User: Which surface does this antibody Fv cover on the HPr family phosphocarrier protein from Paraburkholderia?

Target: MVVMEGWVEVDRRWGRPGYEPTTVACIASGFVSEIVCFANGRFVNGKDAMSVMSLRVRPGTEVRIVATGPDEAAAVQAVCEVLGPQRAAADVYRQTC

Starting Fv: VH: EVQLVESGAEVKKPGSSVKVSCKASGYTFTDAQIHWVRQAPGQGLEWMGGIDPEDGPLYYAQKFQGRVTITADESTSTAYMELSSLRSEDTAVYYCARVKYSMRNLDVVWGQGTTVTVSS VL: QSALTQPASVSGSLGQSVTISCTGTSSDNLGMLAVSWYQQHPGKAPNLMIYESKRLSGVSNRFSGSKSGNTASLTISGLQAEDEADYYCSSRDRNNRYVFGGGTKLTVL

Computed backbone of the complex, before any changes:
Amino acid sequence: MVVMEGWVEVDRRWGRPGYEPTTVACIASGFVSEIVCFANGRFVNGKDAMSVMSLRVRPGTEVRIVATGPDEAAAVQAVCEVLGPQRAAADVYRQTC
Amino acid sequence: EVQLVESGAEVKKPGSSVKVSCKASGYTFTDAQIHWVRQAPGQGLEWMGGIDPEDGPLYYAQKFQGRVTITADESTSTAYMELSSLRSEDTAVYYCARVKYSMRNLDVVWGQGTTVTVSS
Amino acid sequence: QSALTQPASVSGSLGQSVTISCTGTSSDNLGMLAVSWYQQHPGKAPNLMIYESKRLSGVSNRFSGSKSGNTASLTISGLQAEDEADYYCSSRDRNNRYVFGGGTKLTVL
């Protein structure tokens, strides 16, 4: 079984509209792969907004993203871009959610 | 130096309860989780549950759900594990462990273990 | 029975290498997340050796961890007498609980 992972530092805008747990869950739910987020000693389902909220991340928190499935590389990239300080690509995701 | 000091050995009768304490020092108590792991004689390690002092109990192992209660007292930097309705199968060494995740690292410090013997 | 399967025992001669396996399931362990390896000598508390593939501070470079699919492996090279101990793997299950393997007794011949 293949597993893809990435690490991302949570952006300073976290908590603003379009930069919150529901945004992460929405983007993650667009992928077939299972997606797990790890921070603060907890692994949570990245497709469930309440679970993502339970991570209690803050700007500067480093989050590990783990995806397993046929689109795992794209899933990791998308979630990292949404959580992190990425610009153009992440803004498209935030607009569709 | 991070240290965890557990309470002393206990001898208990079936049906009673035991409460083991774990006094932490050498770090800010709310910066790490405390987990409880037991080991019956000649057996392997068995995770029981854990607590984040800021957020409360994380999860309990399904096997112990309903019998185990894990608490923490920030003012004394002490975690507690209480196991009720004791059986002879609960005879074991009970460890507390400080579990701290930082970035991509893990640090674990163990207490010395508390022997709990359940016999009639 | 444990959700993580380890061999009950392994053995090797001084100076040789041994590998201890730890196998979970993709449905329960999500591809073996947060795998850790612990060493335990008789009468002592366990000691964390490896988190994922990283050695903890003070752990000899003779110890290494790896993972392929649902199987994690601990490899100990240049076996020494003090390596004789019990070794446990751990991972997280799908409900964010810790799971230990059943343990492997390493005998150094």

Expert: It covers a face of beta strands and adjoining loops, where aromatic and aliphatic side chains lie among charged ones. All structures and binding outcomes here come from computation, not experiment. Numbering runs sequentially along each chain.

User: What happens with heavy-chain Y to L at position 101 and R to L at 104?

Expert: The candidate ranks worse. In the parent, meaning the best design so far, these CDR-H3 residues meet the target directly: Y101 rests on F38 and G41, while R104 lies against W7 and forms a salt bridge with E62. Leucine offers neither ring nor charge, but the new pose is too uncertain to interpret.

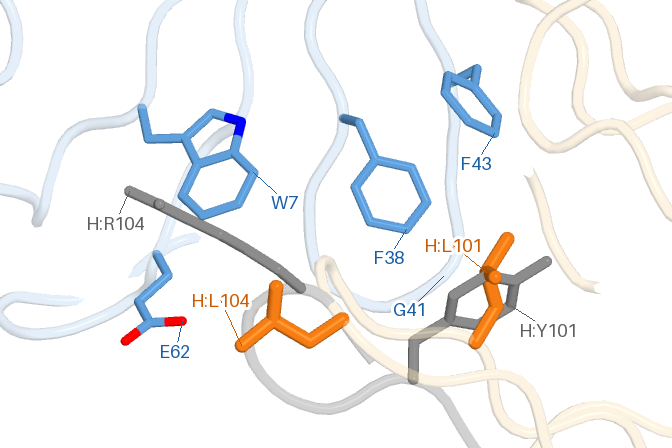
Heavy-chain Y to L at 101 and R to L at 104, old side chains gray and new orange, with target W7, F38, G41 and E62 blue. The close-ups each come from a single predicted structure, whose polar contacts are dashed; the discussion ignores those that don't recur across predictions.

User: And light-chain N to P at position 29?

Expert: Predicted affinity rises, making this the parent. The CDR-L1 asparagine has no stable contact, whereas proline packs against target M1 and T68, and light-chain L30 also reaches T68. The rigid, nonpolar ring may settle the loop there.

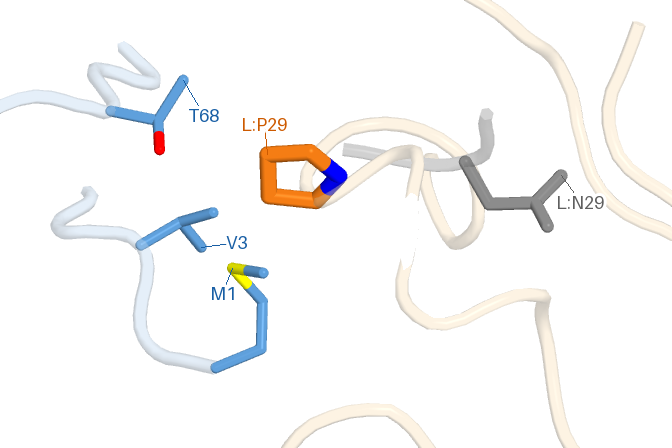
Light-chain N to P at 29, overlaid near target M1, V3 and T68.

User: Heavy-chain D to N at position 52, with light-chain N to H at 96?

Expert: This is predicted to bind far worse. The parent's D52, in CDR-H2, pairs with target R42; its N96, in CDR-L3, packs against target R42 and F43 and hydrogen-bonds to the F43 backbone. Disturbing either could matter, but no reliable pose emerges.

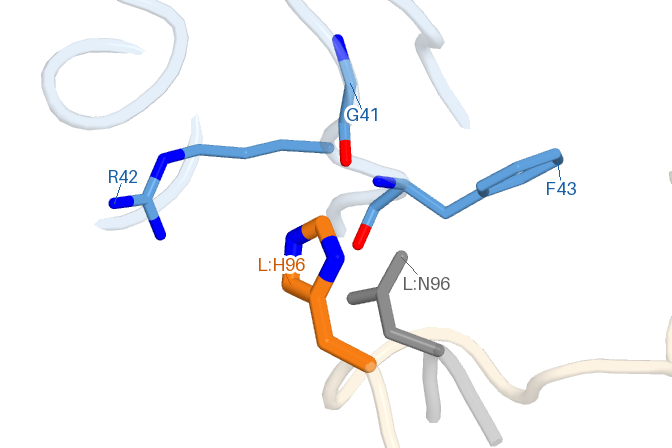
Light-chain N to H at 96, beside target G41, R42 and F43.

User: Heavy-chain D to E at position 55?

Expert: It is predicted to be harmless, and the parent stays. Salt bridges from CDR-H2 to target R42 and R56 give way to a graze of R56. A new backbone hydrogen bond between light-chain L33 and target R64 may compensate.

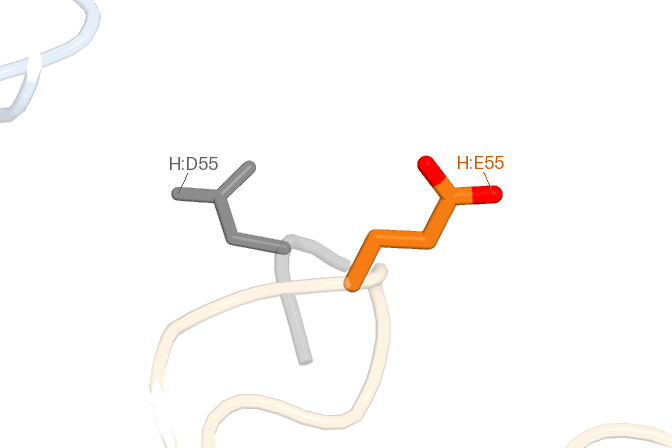
Heavy-chain D to E at 55, overlaid.

User: What about light-chain S to M at position 26 and P to K at 29?

Expert: Together they are predicted to diminish binding. Position 26 loses its faint touch on target M1, and lysine only skims M1, E34 and T68. Losing proline's packing is a plausible cause, though neither change is isolated.

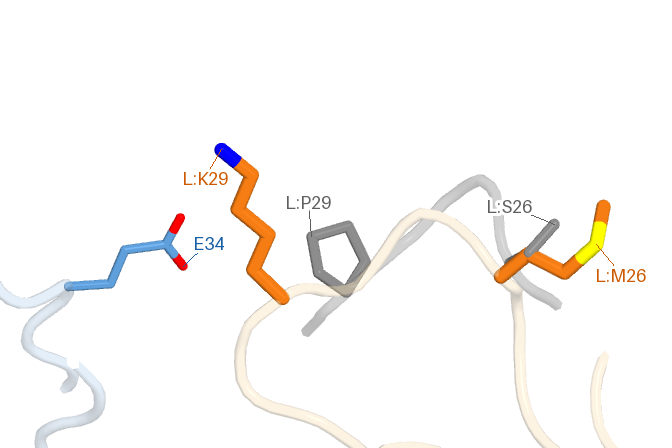
Light-chain S to M at 26 and P to K at 29, overlaid near target E34.

User: Heavy-chain P to T at position 57?

Expert: Predicted affinity rises sharply, and the change is kept. Both residues merely brush target R42, so direct contact explains little. Heavy-chain D52 gains a salt bridge with target R56, suggesting that removing proline lets CDR-H2 place its acids better.

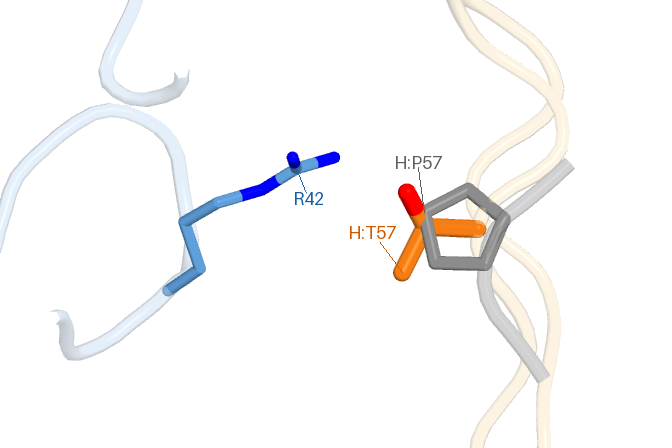
Heavy-chain P to T at 57, beside target R42.

User: Light-chain Y to N at position 51?

Expert: It ranks about level and is not kept. This framework tyrosine only grazes target F38, so little seems lost when asparagine makes no lasting contact.

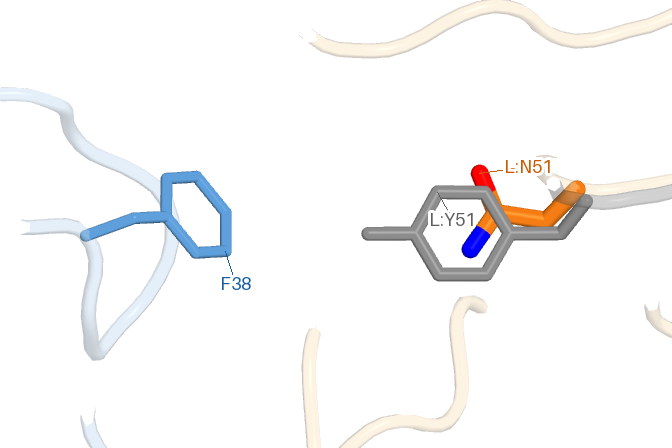
Light-chain Y to N at 51, near target F38.

User: How do light-chain R to W at position 92 and D to V at 93 fare?

Expert: They are predicted to be very harmful. In CDR-L3, tryptophan keeps arginine's packing on target F43 and adds F38, but drops the hydrogen bond to the G41 backbone. Position 93 hardly touches F43 either way. Light-chain N96 loses its F43 packing, perhaps through crowding, which may outweigh a new salt bridge from heavy-chain E54 to target R56.

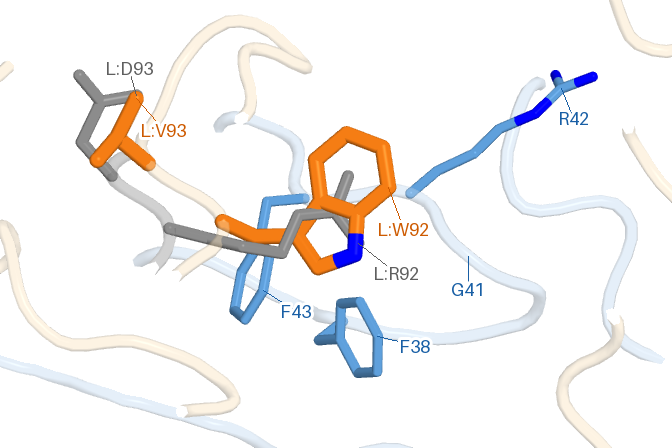
Light-chain R to W at 92 and D to V at 93, with target F38, G41, R42 and F43.

User: Heavy-chain T to Y at position 57?

Expert: Predicted affinity holds steady, so threonine stays. Tyrosine lies against target R42, which threonine only brushes, yet the added contact brings no evident benefit.

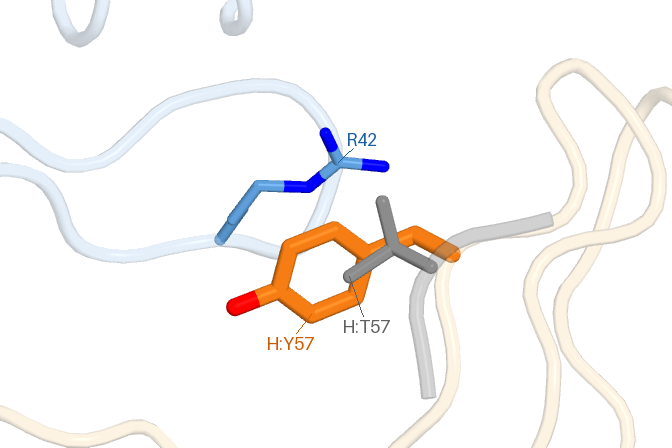
Heavy-chain T to Y at 57, beside target R42.

User: Light-chain S to T at position 53?

Expert: This is predicted to be harmless, leaving the parent unchanged. Neither side chain consistently reaches the target from this CDR-L2 position.

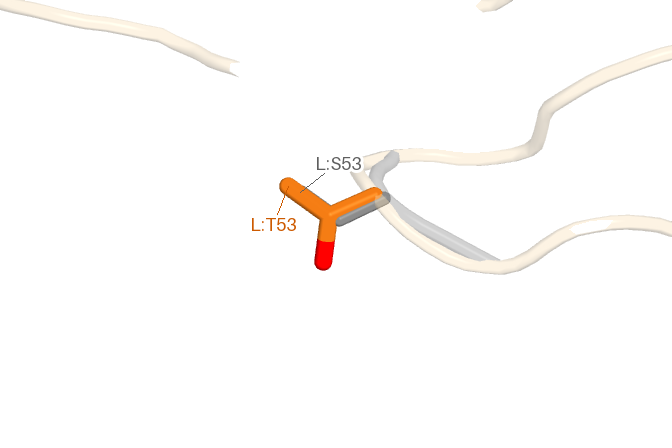
Light-chain S to T at 53.

User: And heavy-chain D to E at position 52?

Expert: The candidate ranks about the same, and aspartate remains. Glutamate keeps the salt bridge to target R42 but not R56; preserving the charge may be enough.

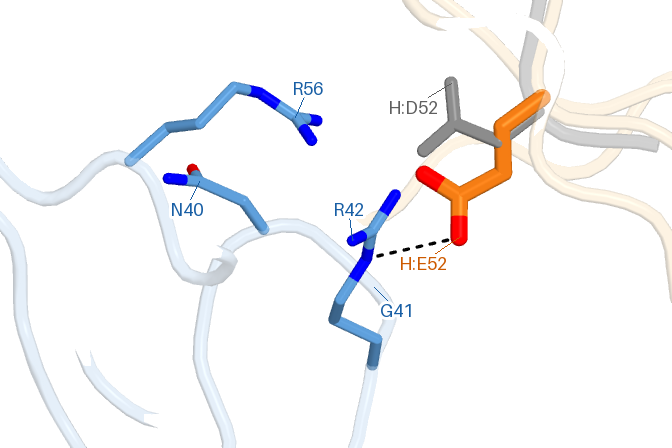
Heavy-chain D to E at 52, with target R42 and R56.

User: Light-chain L to K at position 33?

Expert: Predicted affinity falls steeply. This CDR-L1 leucine rests on target F43, while lysine finds no steady partner, and light-chain L30 loses its packing on target T68. A charge probably suits this hydrophobic patch poorly.

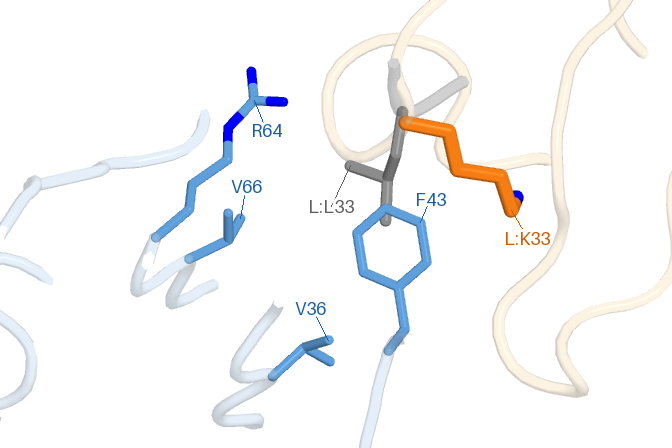
Light-chain L to K at 33, with target V36, F43, R64 and V66.

User: Light-chain N to M at position 96?

Expert: It ranks far worse. Methionine still packs against target R42 and F43 but lacks asparagine's hydrogen bond to the F43 backbone. That suggests packing alone cannot replace the amide.

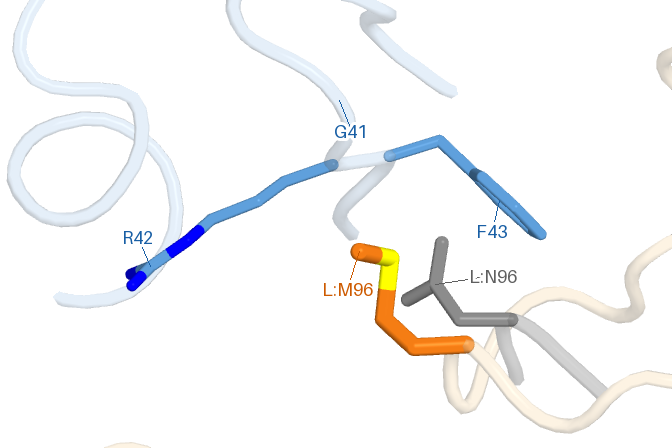
Light-chain N to M at 96, beside target G41, R42 and F43.

User: What about heavy-chain M to G at position 103 with light-chain R to L at 92?

Expert: The pair is predicted to boost binding, and both carry forward. Glycine in CDR-H3 grazes target W7 and E62, much as methionine does. Leucine keeps the packing on target F43 without the G41 hydrogen bond, while heavy-chain Q33 now packs against G41. That bond therefore looks dispensable, though neither change can take sole credit.

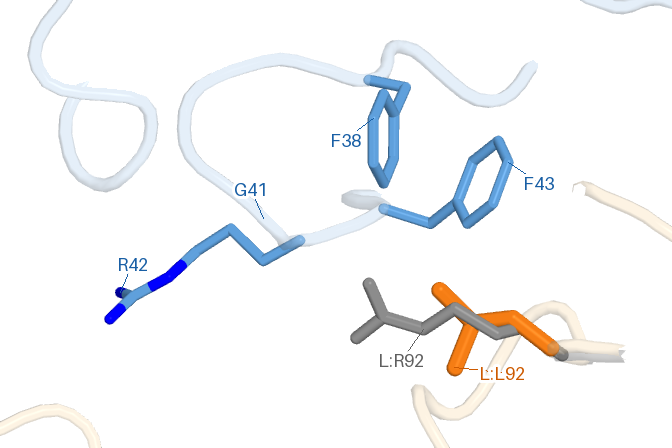
Light-chain R to L at 92, with target F38, G41, R42 and F43.

User: Heavy-chain E to D at position 54 and Y to F at 59?

Expert: Predicted binding hardly moves, so the parent stands. In CDR-H2, aspartate retains packing on target R56 and adds a salt bridge, while phenylalanine loses tyrosine's hydrogen bond to R42. The effects may cancel.

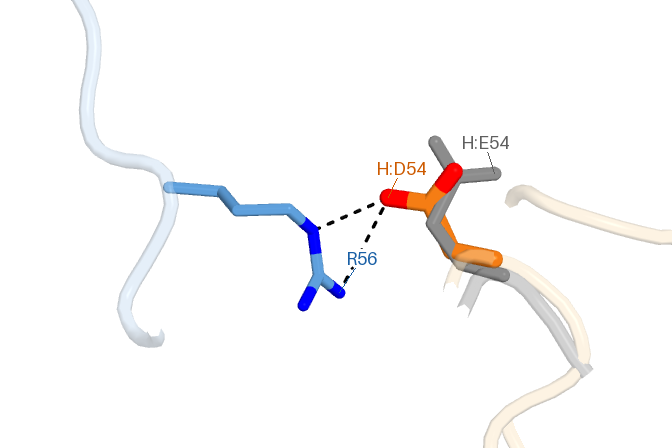
Heavy-chain E to D at 54, beside target R56.

User: Light-chain G to L at position 31 and L to S at 56?

Expert: They rank about level and are not kept. Neither position, in CDR-L1 and CDR-L2 respectively, engages the target before or after. Other contacts shift, perhaps evenly: light-chain L30 gains target F43, and L33 gains R64 and V66. Meanwhile light-chain P29 loses packing on target M1, heavy-chain Q33 its packing on G41, and heavy-chain T57 the hydrogen bond it now makes to R42 in the parent.

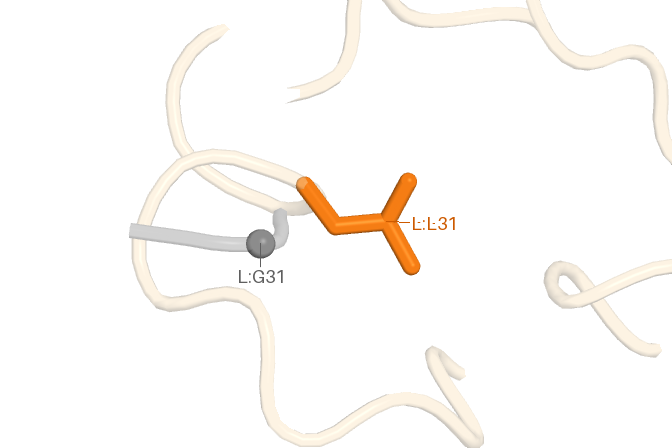
Light-chain G to L at 31.

User: Heavy-chain D to T at position 55 and T to G at 57?

Expert: This candidate is predicted to bind worse. Position 55 trades salt bridges with target R42 and R56 for glancing contacts, and glycine loses the R42 hydrogen bond. Heavy-chain D52 also loses its R56 bridge and Y59 its R42 bond, although E54 gains a bridge to R42. The polar network seems weakened overall.

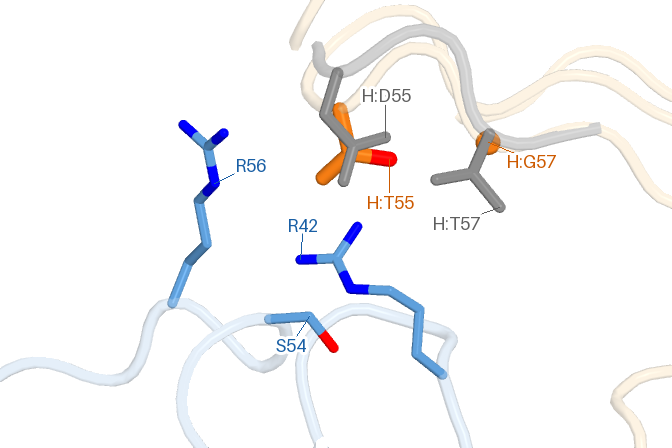
Heavy-chain D to T at 55 and T to G at 57, with target R42, S54 and R56.

User: Which design ranks best overall?

Expert: It combines light-chain N to P at 29 and R to L at 92 with heavy-chain P to T at 57 and M to G at 103. It ranks far better than the start, with a confidently predicted interface.

Final Fv: VH: EVQLVESGAEVKKPGSSVKVSCKASGYTFTDAQIHWVRQAPGQGLEWMGGIDPEDGTLYYAQKFQGRVTITADESTSTAYMELSSLRSEDTAVYYCARVKYSGRNLDVVWGQGTTVTVSS VL: QSALTQPASVSGSLGQSVTISCTGTSSDPLGMLAVSWYQQHPGKAPNLMIYESKRLSGVSNRFSGSKSGNTASLTISGLQAEDEADYYCSSLDRNNRYVFGGGTKLTVL

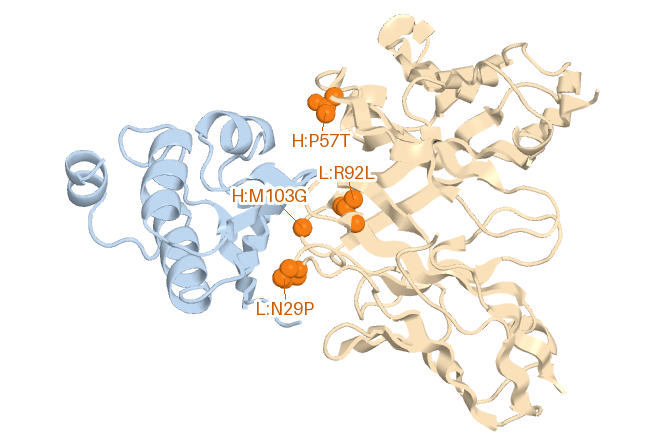
The final complex, target pale blue and binder pale orange, with side chains that differ from the start as orange spheres.

User: What does this target want from a binder?

Expert: The predictions favor acids at heavy-chain 52 and 55 facing target R42 and R56, with threonine or tyrosine rather than proline at 57. Around target F43, they favor leucine at light-chain 33, accommodate leucine at 92, and strongly prefer asparagine at 96 for its backbone hydrogen bond. Light-chain P29 and L30 add nonpolar packing over target M1, V36 and T68.

The best model also keeps heavy-chain Y101 on target F38, heavy-chain R104 on W7 and E62, and light-chain E52 and R94 paired with target R64 and E34, respectively. The predictions argue against lysine at light-chain 33 and methionine at 96. Paired changes caution, less specifically, against tryptophan at light-chain 92, neutralizing heavy-chain 52 or 55, and leucines at heavy-chain 101 and 104.